# Tuning a minibinder against a Rhodococcus single-stranded DNA-binding protein

The target, a single-stranded DNA-binding protein from Rhodococcus: MALANLSGKGFIIGEIELKFIGDRPVANFPVAFNKDKKNESTGQWEKDKSAVIRCAAWGPLAEFVKENFDAKTEIELSGEFYIRPYEKDGETRQSAELTVRTVSSPIPKRKSNNDAPADPWGSA

The starting binder, a 94-residue minibinder: SLFNHYQGGLRDLLPRAFLEELEDIFDFIPLDDERALRDVERALRRALRARRRGEDVDRVIRRGVREFLRKYFYPAEMEEGFVSFFRQAVAANQ

Here is the predicted structure of the unmutated complex.
Amino acid sequence: MALANLSGKGFIIGEIELKFIGDRPVANFPVAFNKDKKNESTGQWEKDKSAVIRCAAWGPLAEFVKENFDAKTEIELSGEFYIRPYEKDGETRQSAELTVRTVSSPIPKRKSNNDAPADPWGSA
Amino acid sequence: SLFNHYQGGLRDLLPRAFLEELEDIFDFIPLDDERALRDVERALRRALRARRRGEDVDRVIRRGVREFLRKYFYPAEMEEGFVSFFRQAVAANQ
């Protein structure tokens, strides 16, 4: 009955495009999910497996993603996954799509030893 | 542009701003080019016909949008956006 859920931490590899279809906002952005392995001969990390998924967020979530994330940053998300067939220039192609339901950002490590909290509840 | 190969009548039915929005949508969410544009034109013509006949235009729009999304495998989340687009397009056509 339902499509498969996908969740994980990925890397936003392109611009977050915010557009409107009619009066409804949508944000599209490509997310890479990579698994690396260590090369035993060189000691260096290299790609093992990789997936790039076209993520779409709708409504207020679209605006939230556009305002709070950027290309070349990490994002943790979950949503409904599907493969969408389409034709372009006479060729059948497939797009890996994720309709985003939740997003979050990993909390970055602080670099300062004087880590007094800023006002985390400041008024808007 | 998406419209370079399209031979249908959307250019006669819609103001330029709506054609530009439609082009942006299809660049943004890839779609079959000529067939998809013909299906959009057909849906719009059905809505305009419903208006001329005094029928329930909103019902005709929503049905056509659902058919379009299903045919091209678009997610259901797009329904309200496309319904909004078509309502505005019908209003702009008279």
């Amino acid at each position: 009955m339902a499509l498969a859920n996908l969740s994980g931490k990925g890397f936003i590899i392109g611009e977050i495009e915010l557009k409107f279809i009619g009066d409804r906002p949508v944000a599209n952005f490509p997310v890479a999910f990579n698994k690396d392995k260590k090369n035993e001969s060189t000691g260096q990390w290299e790609k093992d497996k990789s997936a790039v998924i076209r993520c779409a967020a709708w409504g207020p979530l679209a605006e939230f993603v556009k305002e709070n994330f950027d290309a070349k940053t990490e994002i943790e998300l979950s949503g409904e996954f599907y493969i969408r067939p389409y034709e372009k220039d006479g060729e059948t192609r497939q797009s890996a799509e994720l309709t985003v339901r939740t997003v979050s950002s990993p909390i970055p490590k602080r670099k300062s030893n004087n880590d007094a909290p800023a006002d985390p509840w400041g008024s808007a | 542009s998406l419209f370079n190969h399209y031979q249908g009548g959307l250019r006669d039915l819609l103001p330029r701003a709506f054609l530009e929005e439609l082009e942006d949508i299809f660049d943004f969410i890839p779609l079959d080019d000529e067939r998809a544009l013909r299906d959009v034109e057909r849906a719009l013509r059905r809505a305009l016909r419903a208006r001329r006949r005094g029928e329930d235009v909103d019902r005709v729009i929503r049905r056509g949008v659902r058919e379009f999304l299903r045919k091209y495998f678009y997610p259901a989340e797009m329904e309200e956006g496309f319904v909004s687009f078509f309502r505005q397009a019908v209003a702009a056509n008279q």

The site lies mostly on the target's strands. It offers nonpolar and aromatic side chains (I21, V26, W58, Y82, Y86) among basic ones (K19, R24, R54, R84) and acidic ones (E80, E87, D89). The binder meets it mainly with helix 1, helix 4 and a loop beside each.

All structures and binding outcomes here are computed predictions, not laboratory measurements. Each mutant is compared with the baseline, the best design so far, which at first is the starting binder.

## 1. I25E

Does I25E weaken the interaction between binder and target? Yes, it is predicted to weaken it greatly. In helix 1, the binder's I25 rests against target I21, whereas the mutant cannot be placed reliably on the target. A charged carboxylate is probably a poor partner for that nonpolar side chain.

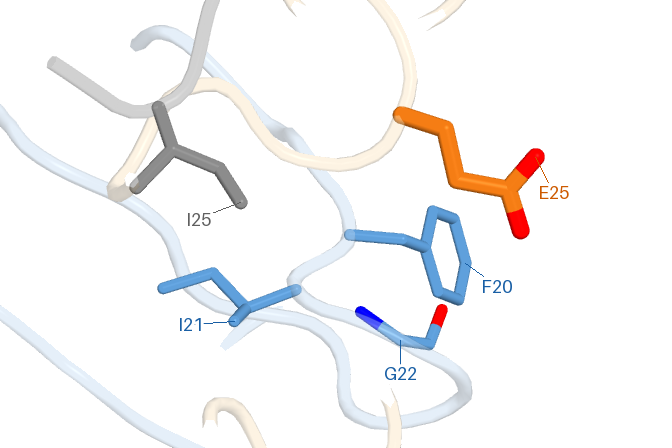
I25E laid onto the baseline pose near target F20, I21 and G22, with the old side chain gray, the new one orange and target residues blue. Here and below, any dashes link polar atoms that lie close in one sampled model; the discussion ignores those that don't recur across predictions.

## 2. D32L

What does D32L do to the strength of the complex? It weakens it, by prediction. The binder's loop residue D32 touches target E87 and hydrogen-bonds to its backbone, despite their shared negative charge. With leucine, the binding geometry becomes uncertain. Losing a polar group here seems to cost more than relieving the repulsion gains.

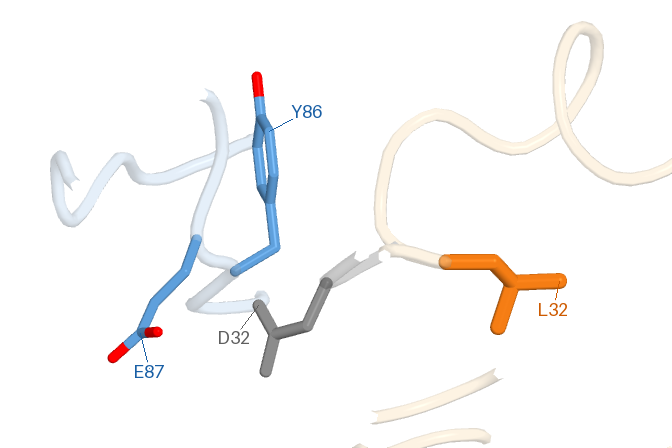
D32L laid onto the baseline pose beside target Y86 and E87.

## 3. E77N

Is E77N affinity-enhancing, affinity-reducing or neutral? It is computed to be strongly affinity-reducing. The binder's E77, in helix 4, lies against target W58 and T99, close to the like-charged target E80. The mutant has no dependable placement. Asparagine is shorter and uncharged, and either difference could matter.

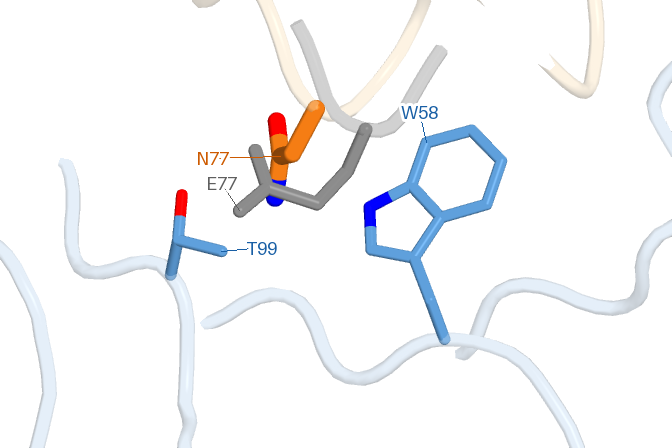
E77N beside target W58 and T99.

## 4. P75A

Briefly, does P75A affect binding? No notable effect is predicted. Alanine in this binder loop touches target Y82 just as proline does. Elsewhere, binder E21 and D32 lose their hydrogen bonds to the backbone of target G22 and E87, respectively. Neither those bonds nor the proline ring appears essential.

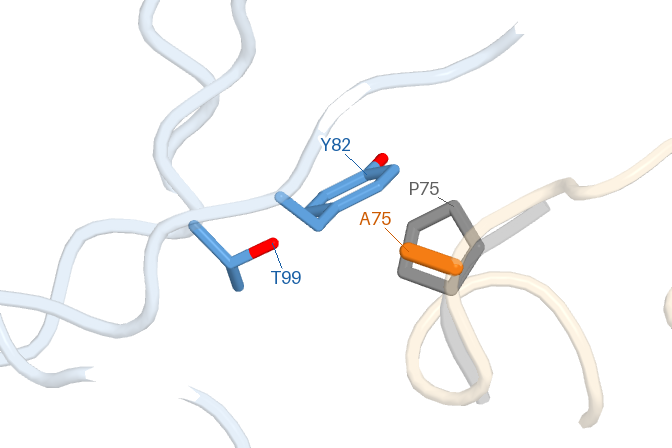
P75A beside target Y82 and T99.

## 5. D32E

What is the expected binding outcome of D32E? Probably unchanged binding. The side-chain hydrogen bond from binder D32 to target E87 gives way to one between their backbones. The longer glutamate touches target K88 and comes near the acidic target D89. Together with D32L, this suggests that polarity matters more here than length.

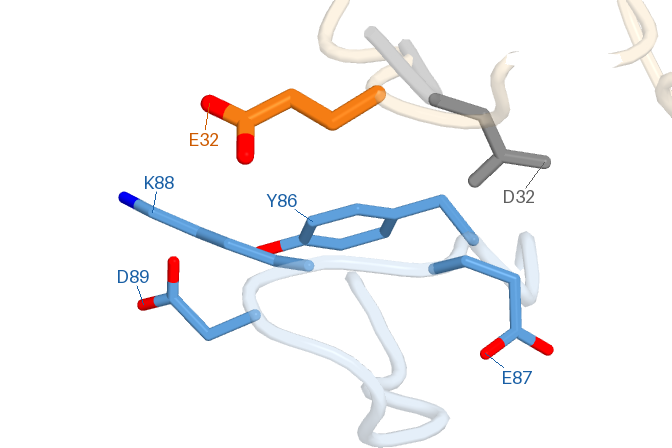
D32E beside target Y86, E87, K88 and D89.

## 6. Y74L

Does Y74L weaken the interaction? No, the modelled interaction tightens greatly, and this mutant becomes the baseline.

Both tyrosine and leucine in this binder loop lean on target R84, so the contact changes lie elsewhere. Binder F28 now reaches target I21, and binder P30 reaches target R54. Binder D32 loses its side-chain hydrogen bond to target E87, and binder P75 draws away from target Y82. The smaller leucine may fit the hydrocarbon stem of the arginine better and let the whole binder settle differently.

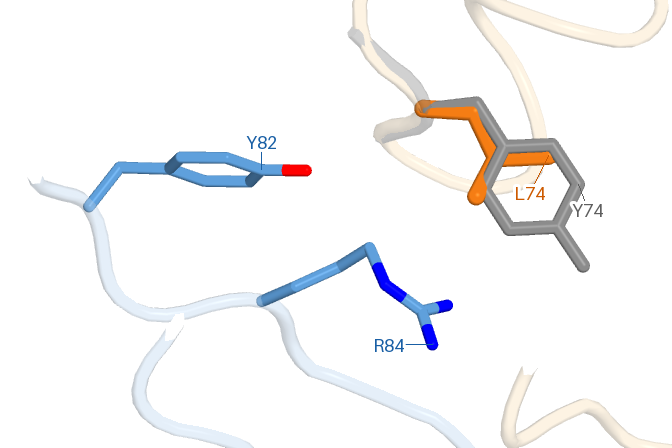
Y74L beside target Y82 and R84.

## 7. I29E

What does I29E do to the strength of the complex? It is predicted to weaken it severely. The binder's I29, in helix 1, only grazes target I21, R54 and R84, yet the mutant finds no convincing way to sit on the target. The nearby arginines do not rescue the new charge. Isoleucine may be supporting the binder's own packing, which its target contacts would not reveal.

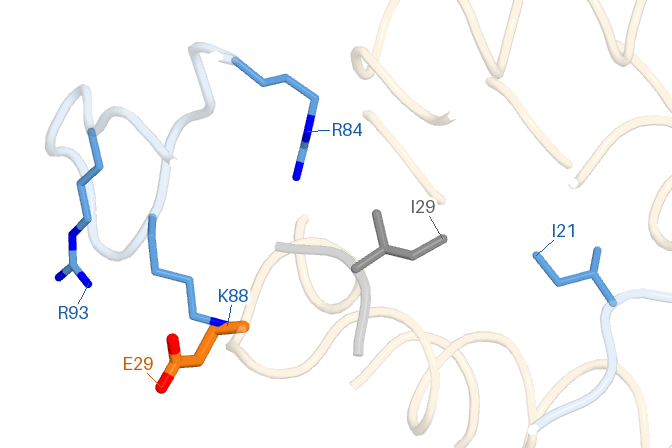
I29E laid onto the baseline pose near target I21, R84, K88 and R93.

## 8. E80D

Does E80D count as affinity-enhancing, affinity-reducing or neutral? Neutral, in the prediction. The binder's E80, in helix 4, lies against target R24, and aspartate keeps that contact. An acid of either length seems to suit this basic neighbor. The swap is not carried forward.

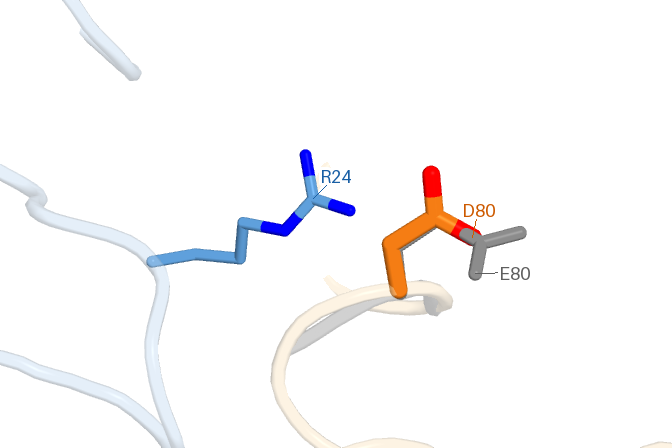
The binder's E80D swap beside target R24.

## 9. G81M

In brief, what does G81M do to binding? It sharply impairs predicted binding. The binder's G81, in helix 4, makes only glancing contact with target I21, G22 and R24. With methionine, the arrangement of the complex is unresolved. Having no side chain probably lets glycine bring the helix close to the target.

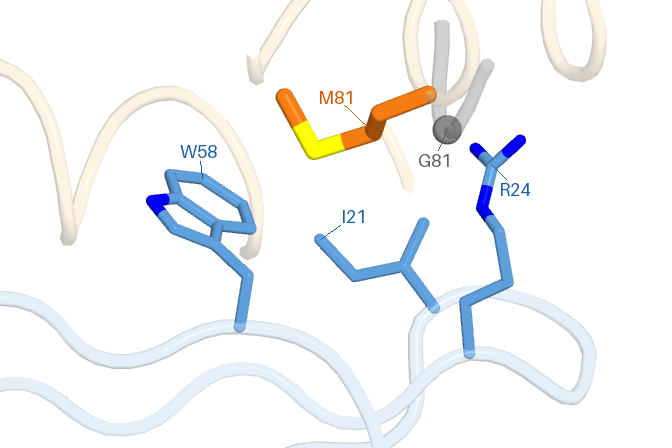
G81M near target I21, R24 and W58.

## 10. I25F

What binding outcome is expected from I25F? Probably diminished binding. Phenylalanine keeps isoleucine's contact with target I21, but binder F28 loses its own contact with that residue. Also gone are a salt bridge from binder R35 to target E87 and a hydrogen bond from the backbone of binder Y72 to target R84. The ring preserves nonpolar character, which glutamate does not, but its bulk may shift the binder.

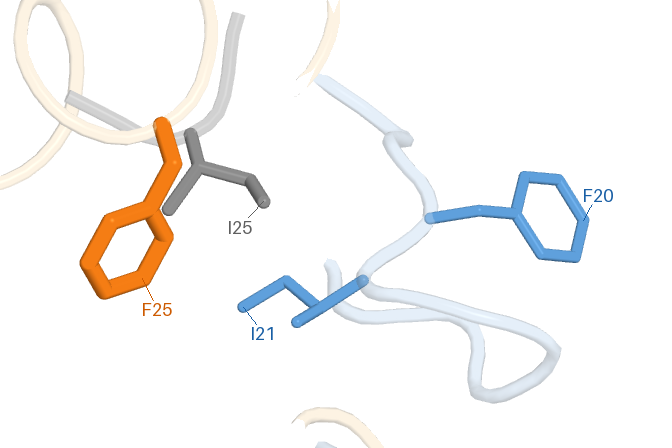
I25F beside target F20 and I21.

## 11. F28Q

Does F28Q weaken the interaction? No, the computed interaction is essentially unaffected. The binder's F28, in helix 1, spreads over target K19, I21, V26 and N28. Glutamine gives up target I21 and V26, keeps the other two and adds a hydrogen bond to N28, while its backbone still bonds to target R54. The polar gain may offset the lost packing. The baseline keeps phenylalanine.

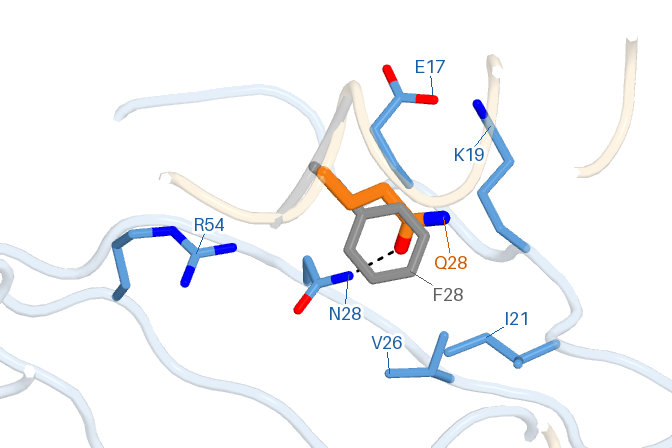
F28Q among target E17, K19, I21, V26, N28 and R54.

## 12. G81E

What does G81E do to the strength of the complex? It greatly weakens the modelled complex. Where the binder's glycine skims target I21, G22 and R24, glutamate might in principle pair with the arginine, but no trustworthy placement emerges. Since nonpolar and acidic replacements both fare badly, lack of room is the likelier explanation.

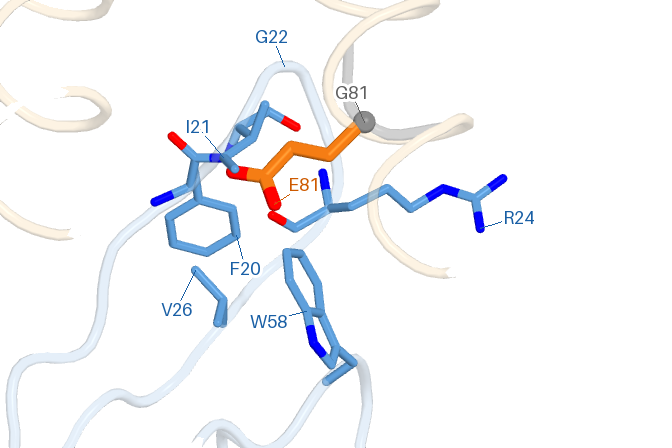
G81E laid onto the baseline pose near target I21, G22, R24 and W58.

## 13. E77G

Is E77G best classed as affinity-enhancing, affinity-reducing or neutral? It is predicted to be strongly affinity-reducing. Glycine loses the contacts of binder E77 with target W58 and T99 and merely brushes target R24. Binder P75 regains target Y82, while binder F28 loses target K19. As with E77N, a shorter residue may lack the necessary reach, and glycine could also loosen helix 4.

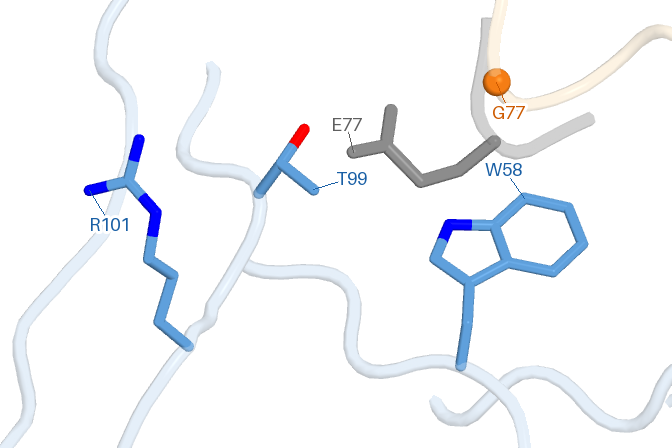
E77G near target W58, T99 and R101.

## 14. L74Q

Briefly, how does L74Q affect binding? It impairs predicted binding by a wide margin. The binder's L74 sits against target R84, and with glutamine it is no longer clear how the proteins meet. The two side chains are of broadly similar size, so leucine's advantage over tyrosine probably involves being nonpolar as well as compact.

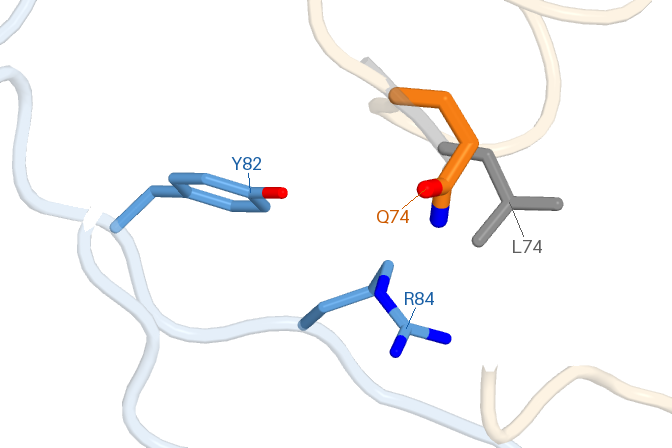
L74Q beside target Y82 and R84.

## 15. P75L

What is the expected binding outcome of P75L? Probably reduced binding. In this baseline, binder P75 is at the edge of contact with target Y82 and T99, while leucine reaches Y82 fully. That added contact does not explain the decline. Alanine's neutral result in the starting binder hints that the loop prefers a small residue.

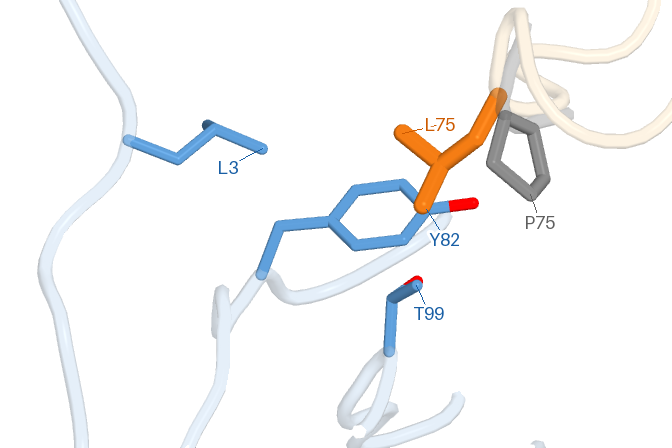
P75L near target L3, Y82 and T99.

## 16. P30M

Does P30M weaken the interaction? No, it is predicted to tighten, and P30M joins Y74L in the baseline.

Methionine in this binder loop keeps proline's contacts with target R54 and Y86. The hydrogen bond to target R84 moves from the backbone of binder residue 30 to that of I29, and binder F28 trades target I21 for E17. Binder E21 and D32 lose hydrogen bonds to target G22 and E87, and D32 approaches the like-charged target D89. Replacing the rigid proline may let the backbone adjust, though these mixed changes single out no cause.

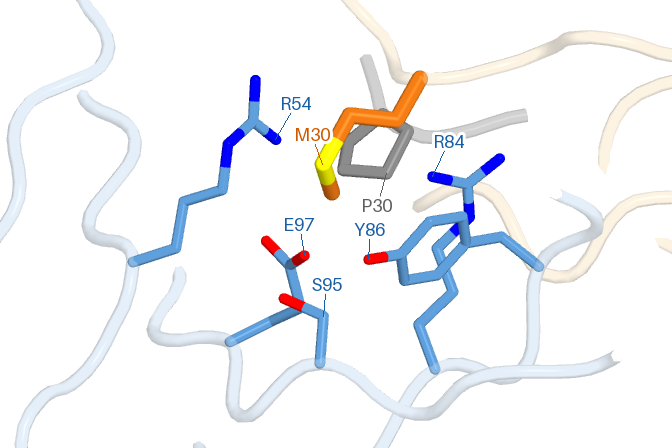
P30M among target R54, R84, Y86, S95 and E97.

## 17. R51Q

What does R51Q do to the strength of the complex? Nothing notable, by prediction. Neither arginine nor glutamine at this spot in the binder's helix 2 makes lasting contact with the target, which is probably why the swap matters little. The baseline keeps arginine.

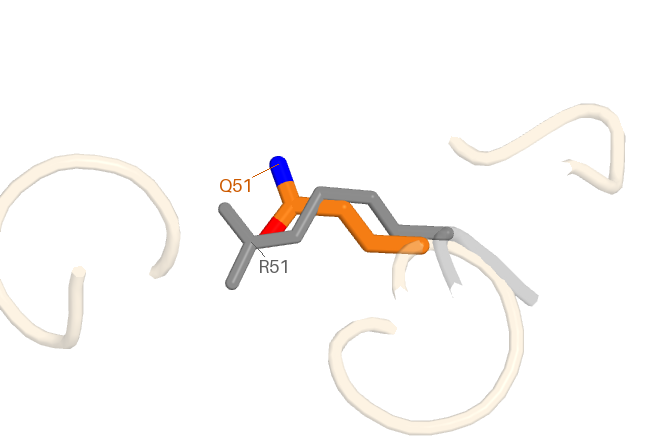
R51Q, with no target residue close enough to be drawn.

## 18. M78A

Is M78A affinity-enhancing, affinity-reducing or neutral? It is computed to be affinity-enhancing, and the swap is kept. In the binder's helix 4, alanine touches target W58 as methionine does, and binder P75 now reaches that ring too. Binder E77 loses a salt bridge with target R101. Trimming the long side chain may let the helix and its preceding loop fit more closely around the tryptophan.

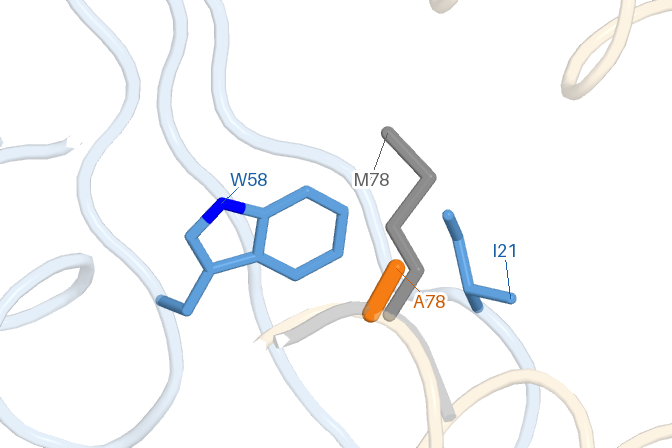
M78A near target I21 and W58.

## The resulting design

The best design combines Y74L+P30M+M78A and is predicted to bind far better than the starting binder, with a confidently modelled interface.

Its sequence: SLFNHYQGGLRDLLPRAFLEELEDIFDFIMLDDERALRDVERALRRALRARRRGEDVDRVIRRGVREFLRKYFLPAEAEEGFVSFFRQAVAANQ

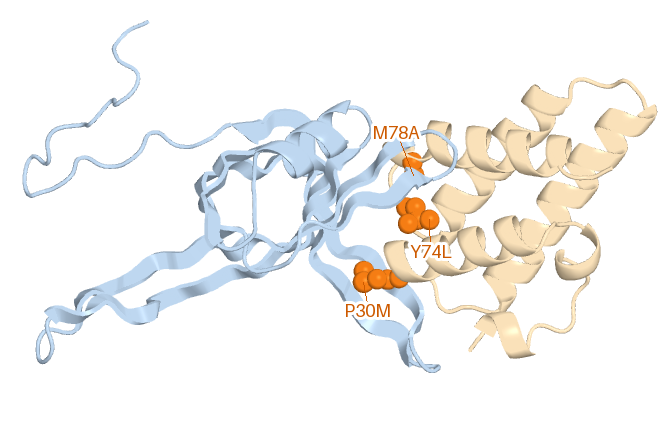
The whole final complex, with the target pale blue, the binder pale orange and the side chains of Y74L+P30M+M78A as orange spheres.

## What this target wants from a binder

Around target I21, the predictions favor a medium-sized nonpolar side chain at binder position 25, isoleucine at 29 and glycine at 81. Binder position 28 accepts either phenylalanine or a hydrogen-bonding glutamine.

At target R84, they favor a compact, nonpolar leucine at binder position 74, in a design where the backbones of binder I29, Y72 and F73 hydrogen-bond to that residue. Nearby, methionine is preferred to proline at binder position 30, against target R54 and Y86.

At target W58, they favor glutamate at binder position 77, with alanine at 78 and a small residue at 75. Either acid serves at binder positions 32 and 80.

The predictions argue against an acid at binder position 25 or 29, extra bulk at 25, 75 or 81, leucine at 32, glutamine at 74, and a shorter, uncharged residue at 77.